The target was a bacterial plasmid stabilization protein, with the sequence: MIISYSKTFEKKFSRYDKKLQEKIFQAIQNLPDGDVKKLTGNDIPPIYRMRVSKYRILFHMNEEEIKILKVDSRGDVYK

The starting nanobody, numbered sequentially along its chain, was: QVQLVESGGALVQPGGSLRLSCAASGFTSNYFQMRWYRQAPGKEREWVAAIFLEDGTTTYEDSVKGRFTISRDDARNTVYLQMNSLKPEDTAVYYCAARDATLDPVTRIITLKDHWGQGTQVTVSS

Computed backbone of the complex, before any changes:
Amino acid sequence: MIISYSKTFEKKFSRYDKKLQEKIFQAIQNLPDGDVKKLTGNDIPPIYRMRVSKYRILFHMNEEEIKILKVDSRGDVYK
Amino acid sequence: QVQLVESGGALVQPGGSLRLSCAASGFTSNYFQMRWYRQAPGKEREWVAAIFLEDGTTTYEDSVKGRFTISRDDARNTVYLQMNSLKPEDTAVYYCAARDATLDPVTRIITLKDHWGQGTQVTVSS
Repeated sequence: MIISYSKTFEKKFSRYDKKLQEKIFQAIQNLPDGDVKKLTGNDIPPIYRMRVSKYRILFHMNEEEIKILKVDSRGDVYK
Repeated sequence: QVQLVESGGALVQPGGSLRLSCAASGFTSNYFQMRWYRQAPGKEREWVAAIFLEDGTTTYEDSVKGRFTISRDDARNTVYLQMNSLKPEDTAVYYCAARDATLDPVTRIITLKDHWGQGTQVTVSS
């Protein structure tokens, strides 16, 4: 399983403090398990949401790869 | 070559307790986790719990929170799953897994590899 990150995620992630970065990173390493929900819609590949504290992380997933798309504290992550 | 040996599976009554053990050897990286999964007859395998070996952080699937505890003994290189308040729905083969995570510092790609034990049967029945 390979995990990669979008530029959008990296830019937002880099602004968080070290403690939050570590918490998000551990949650990413637990994927596809954890507080994960598949979002409704017809996206290909499907979009999933993981919750970490008050934050939301969106990602694509298939059998071989996960691509982390966005992170934000609220509904802003869905924009 | 990561090797995993589970033990402690048994027949127990509802409401009872059981402790599973997983002896592990051959660790490969700084991002190593130990994980428990279970598979009931006719169902897909599901994740139960994980512990990060670097800092001891634990995480659990919602249905087992408050009843199951994952822990480790670094001196024995062993990870445990303490199962309390057992229910018939907890009946399954329980698998230990070691998750190796490799971060490429240039590409920042994380590669995850899971290594599986043979499993131990837990049966919760009167």

All structures and effects on binding described here were predicted by computation, and none was measured.

The first round made the swap p.Arg99Ser in the binder's CDR3, and the modelled interface deteriorated sharply. Arg99 had hydrogen-bonded to the backbone of target Gln29 and Leu31, whereas the serine variant could not be placed reliably on the target. Serine was probably too short to reach those backbone groups. The starting design remained the current lead.

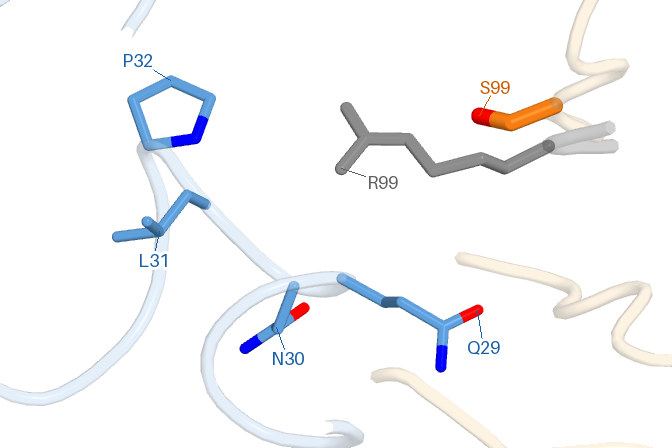
The p.Arg99Ser variant is laid onto the earlier pose, with the old side chain gray, the new one orange, and target Gln29, Asn30, Leu31 and Pro32 blue. Each close-up shows one of several predicted models, with close polar atoms joined by dashes; the text follows the consensus of the predictions, so the two can differ.

With p.Tyr31Thr in CDR1, the modelled interface deteriorated, and the swap was dropped. The tyrosine had rested against target Phe25 and Gln29, and no dependable binding arrangement emerged without it. A small, branched threonine presumably could not cover the same surface as an aromatic ring.

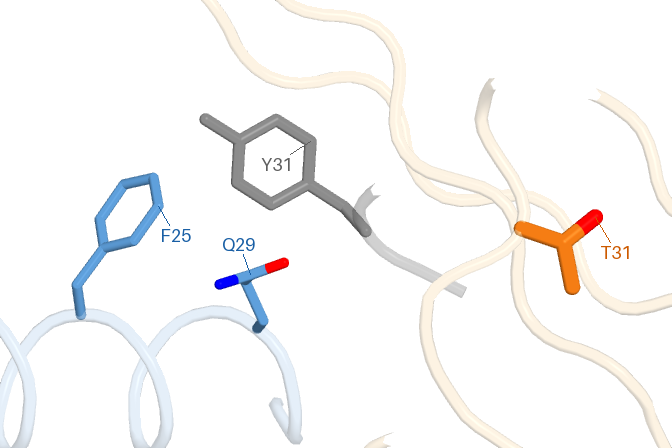
The p.Tyr31Thr variant is superimposed on the earlier pose beside target Phe25 and Gln29.

Next came p.Phe32Asn, also in CDR1, which greatly improved the modelled interface and gave a new current lead. Phe32 had made no consistent target contact, and Asn32 only grazed target Gln29, although binder Leu103 now lay against target Phe25. These small differences hardly explained so large a gain. Removing the bulky ring may have let the neighbouring loops settle more favourably.

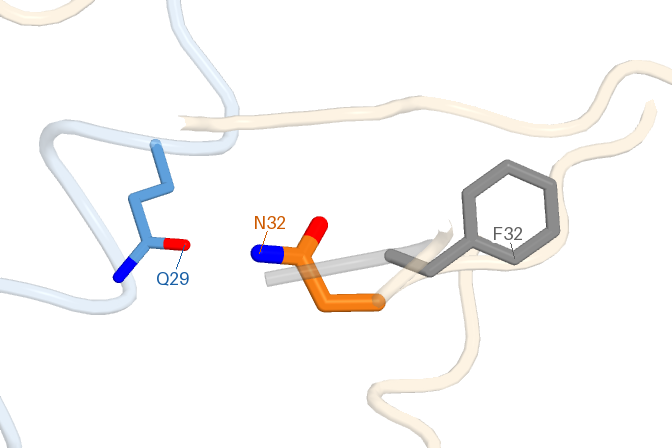
The swap p.Phe32Asn is shown with target Gln29.

The CDR3 swap p.Ile110Glu left the modelled interface essentially unchanged and was not kept. Isoleucine had formed a backbone-to-backbone hydrogen bond with target Ile3 and nestled against target Ile3, Tyr5 and Phe25. Glutamate preserved the backbone bond and the Phe25 contact and added hydrogen bonds to target Tyr5 and Gln29, while binder Leu103 lost contact with target Phe25. The polar gains may simply have offset the lost hydrophobic packing.

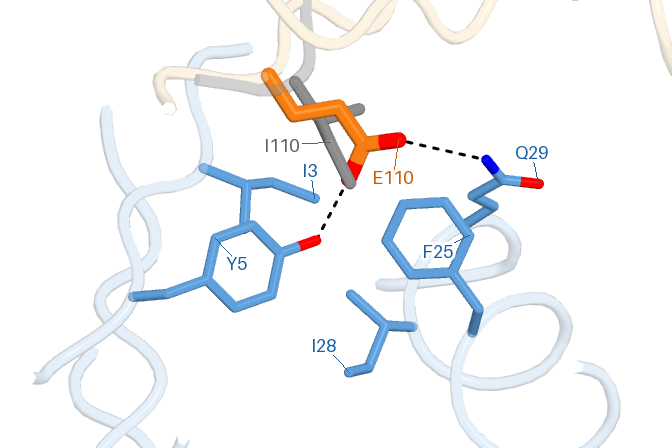
Target Ile3, Tyr5, Phe25, Ile28 and Gln29 are drawn around p.Ile110Glu.

After p.Arg35Thr in CDR1, the modelled interface deteriorated severely, so arginine stayed. It had supplied a hydrogen bond to target Asn30 and a salt bridge to target Asp33, and the threonine variant found no convincing pose. Being short and neutral, threonine probably lacked both the reach and the charge for this pairing.

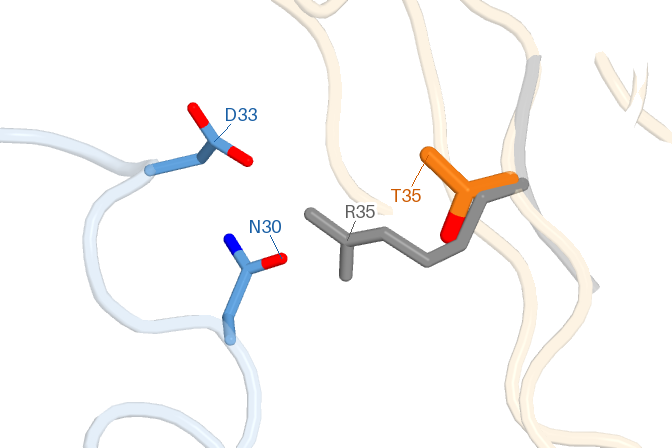
The p.Arg35Thr variant is overlaid on the earlier pose with target Asn30 and Asp33.

The sixth round, p.Arg99Ala, caused a large deterioration of the modelled interface and was discarded. Without the arginine that had bonded to the backbone of target Gln29 and Leu31, the binder's placement became uncertain. Together with the serine result, this suggested that the site needed a long side chain able to donate hydrogen bonds to backbone carbonyls.

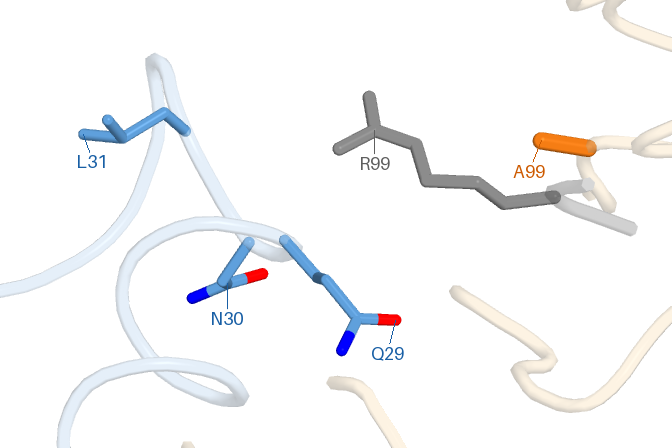
The p.Arg99Ala variant is set on the earlier pose near target Gln29, Asn30 and Leu31.

The modelled interface improved with p.Ile110Leu, which joined p.Phe32Asn in the current lead. Leucine retained the backbone bond to target Ile3 and the packing against target Ile3 and Phe25, but gave up the contact with target Tyr5. No added contact accounted for the gain. Leucine branches one carbon farther from the backbone than isoleucine, and that shape may have suited the hydrophobic patch better.

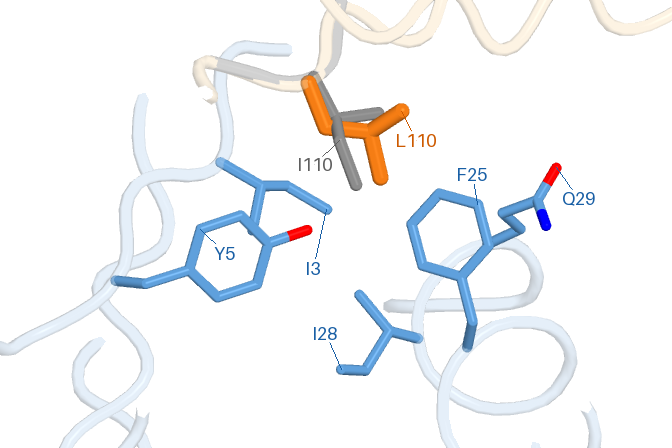
The swap p.Ile110Leu appears among target Ile3, Tyr5, Phe25, Ile28 and Gln29.

Two residues along CDR3, p.Leu112Phe made the modelled interface deteriorate markedly and was rejected. Like leucine, phenylalanine formed a backbone-to-backbone bond with target Met1 and sat against target Met1 and Ile3. However, binder Ala101 no longer met target Gln29, hinting that the larger ring had disturbed the fit of the loop.

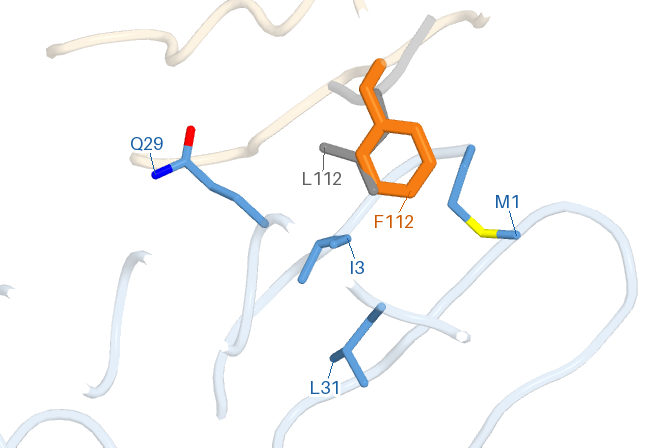
Target Met1, Ile3, Gln29 and Leu31 are shown with p.Leu112Phe.

Introducing p.Ala101Ser in CDR3 made no appreciable difference to the modelled interface, and alanine was retained. Both residues lay against target Gln29, and the serine also hydrogen-bonded to it. A hydroxyl must give up bonds to water on entering an interface, which may have cancelled the benefit. Binder Leu112 also gained a contact with target Gln29.

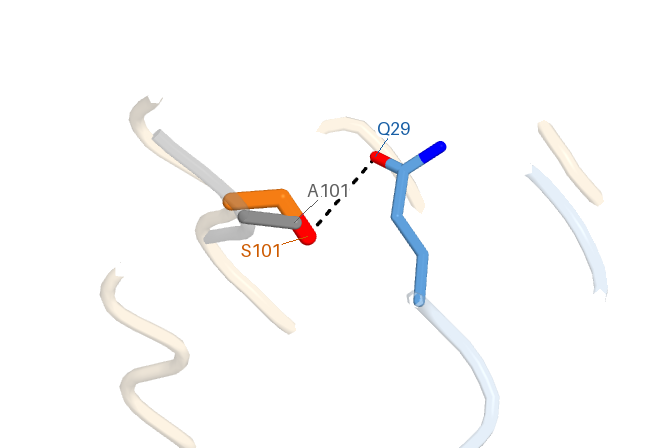
The swap p.Ala101Ser is drawn beside target Gln29.

In the tenth round, p.Arg35Ser, the modelled interface deteriorated steeply, leaving the current lead in place. No trustworthy pose remained once the arginine linking the binder to target Asn30 and Asp33 was gone. As with threonine, a small hydroxyl side chain seemed unable to replace a long, positively charged one.

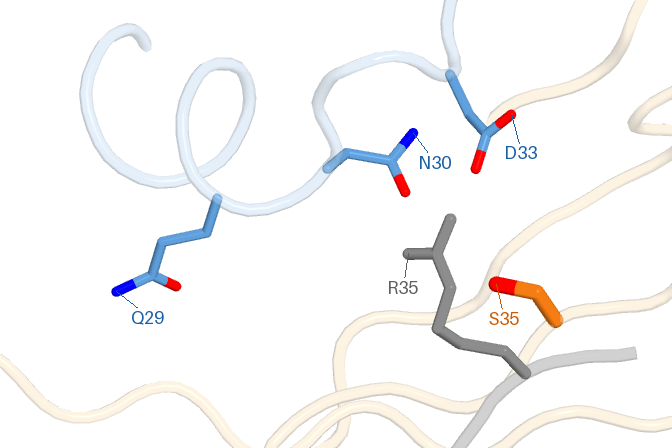
The p.Arg35Ser variant is laid over the earlier pose with target Gln29, Asn30 and Asp33.

The modelled interface held steady under the CDR2 swap p.Thr57Ala, which was not carried forward. Threonine had leaned on target Gln26, whereas the smaller alanine only brushed it. That contact apparently contributed little.

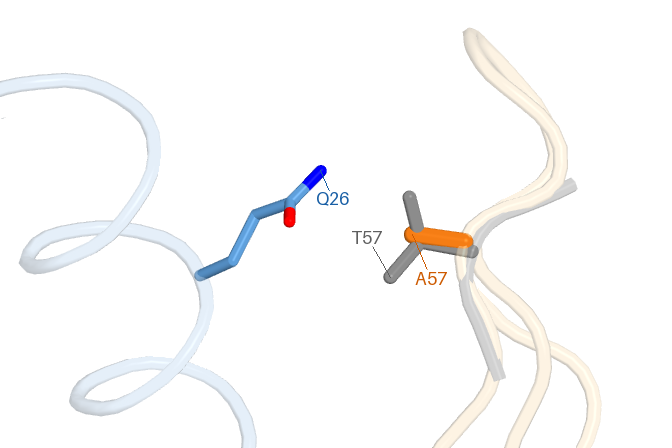
Target Gln26 is shown next to p.Thr57Ala.

Elsewhere in CDR2, p.Glu54Ser left the modelled interface much as it was, and glutamate stayed. Neither residue engaged the target consistently, so the charge and length of this side chain probably mattered little. A new contact between binder Leu112 and target Gln29 brought no evident advantage.

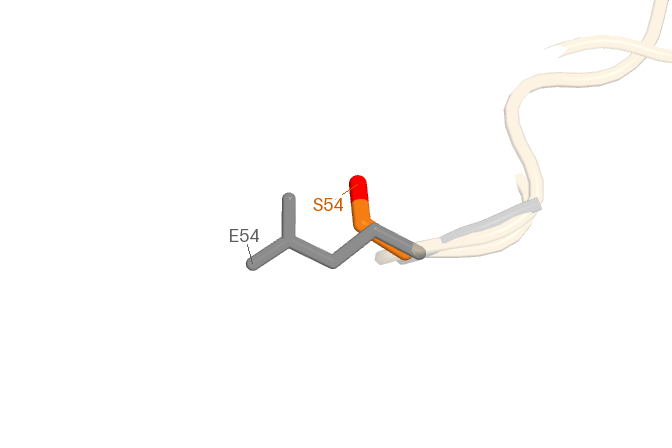
The swap p.Glu54Ser is shown with no target residue close enough to draw.

The charge reversal p.Arg35Glu produced a drastic deterioration of the modelled interface and was set aside. The bonds to target Asn30 and Asp33 disappeared, and the binder took up a different pose in which Glu35 formed a salt bridge with target Lys18. Repulsion from target Asp33 may have contributed, but the neutral replacements had also fared badly, pointing to the loss of arginine as the shared cause.

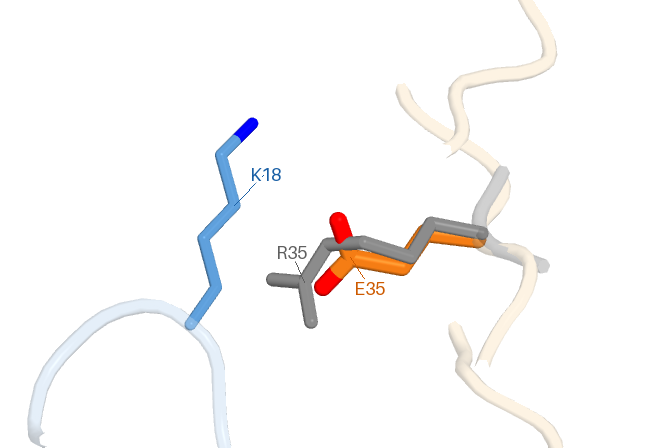
For p.Arg35Glu, the old binder is laid onto the new pose, with target Lys18 drawn.

With p.Thr57Gly, the modelled interface neither improved nor deteriorated noticeably, and the current lead stood. Glycine had no lasting target contact, whereas threonine had touched target Gln26. This agreed with the alanine result in suggesting that the side chain was dispensable.

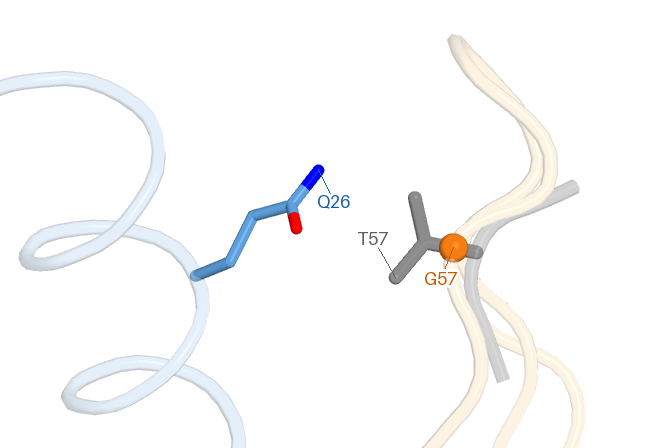
The swap p.Thr57Gly appears alongside target Gln26.

The next swap, p.Asp114Asn in CDR3, was about neutral for the modelled interface and was not adopted. Neither the acid nor the amide made a stable target contact. Binder Leu112 gained packing with target Gln29 and lost it with target Met1, while binder Trp47 parted from target Gly34. These shifts seemed to have little net effect.

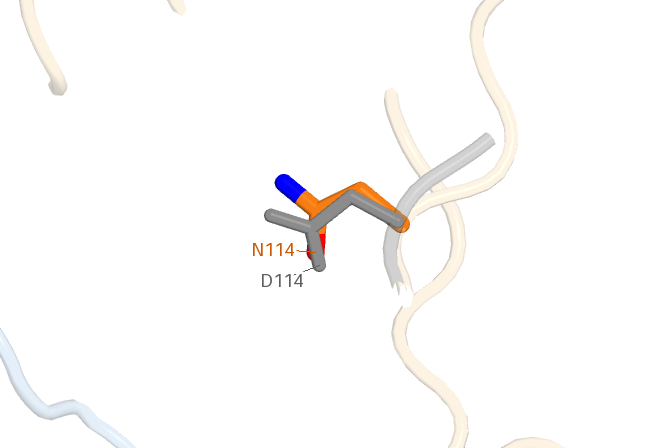
The swap p.Asp114Asn is shown without target residues, none being near enough to draw.

On introducing p.Leu112Trp, the modelled interface deteriorated greatly, so leucine was kept. Tryptophan preserved the backbone bond and packing with target Met1 but touched target Pro32 instead of Ile3. Binder Ala101 lost target Gln29, and binder Leu110 lost target Phe25. New hydrogen bonds from binder Thr57 to target Gln26 and from binder Arg108 to target Tyr5 did not compensate. As with phenylalanine, an aromatic ring appeared too bulky here for the rest of CDR3 to seat properly.

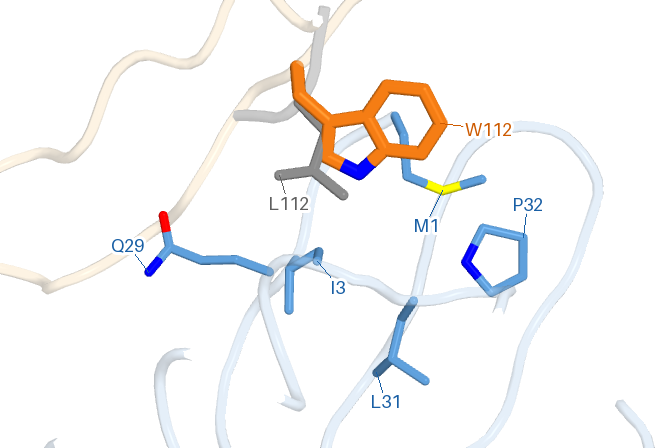
Target Met1, Ile3, Gln29, Leu31 and Pro32 are drawn around p.Leu112Trp.

The CDR3 swap p.Leu103Phe improved the modelled interface and entered the current lead. By this stage Leu103 had no persistent target contact, whereas phenylalanine reached target Tyr5. Packing between these two aromatic residues plausibly outweighed the accompanying loss of a hydrogen bond between binder Asn32 and target Gln29.

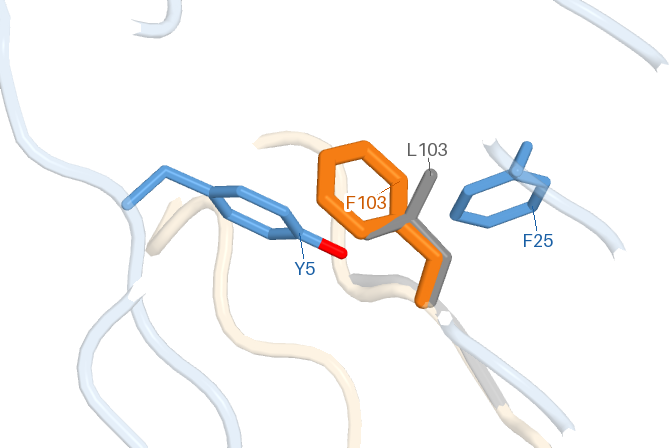
The swap p.Leu103Phe is shown with target Tyr5 and Phe25.

The best design of the series thus carried p.Phe32Asn, p.Ile110Leu and p.Leu103Phe. Its modelled interface was greatly improved over the start and was predicted with confidence.

Its sequence was: QVQLVESGGALVQPGGSLRLSCAASGFTSNYNQMRWYRQAPGKEREWVAAIFLEDGTTTYEDSVKGRFTISRDDARNTVYLQMNSLKPEDTAVYYCAARDATFDPVTRILTLKDHWGQGTQVTVSS

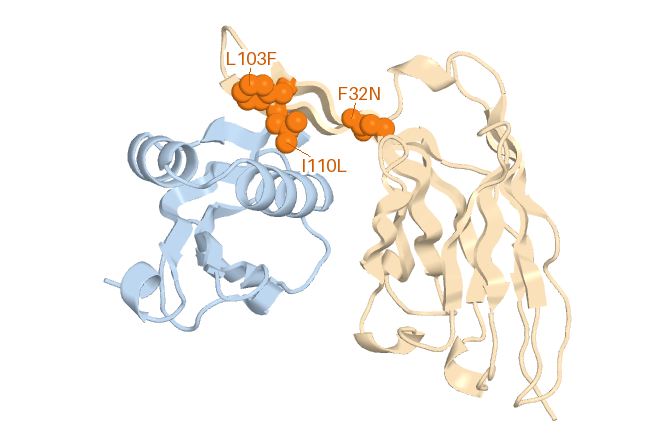
The whole final complex is shown with the target pale blue, the binder pale orange, and the side chains that differ from the start as orange spheres.

Overall, the predictions favoured a binder with two arginine anchors: Arg35 for target Asn30 and Asp33, and Arg99 for the backbone of target Gln29 and Leu31. Around them, binder Tyr37 and Trp47 met target Asp33, and binder Gln33, Phe52 and Asp55 engaged the target helix at Gln26 and Gln29, although these five positions were never varied.

In CDR3, the predictions favoured leucines at 110 and 112, whose backbones paired with the target's N-terminal strand and whose side chains together covered target Met1, Ile3 and Phe25. They also preferred phenylalanine at binder position 103, against target Tyr5, and asparagine over phenylalanine at binder position 32. Binder positions 54, 57, 101 and 114 tolerated the swaps tried, and extra hydrogen bonds did not in themselves improve predicted binding. The changes to avoid in the binder, according to the models, were small or acidic replacements for the anchoring arginines, threonine in place of Tyr31, and aromatic bulk at position 112.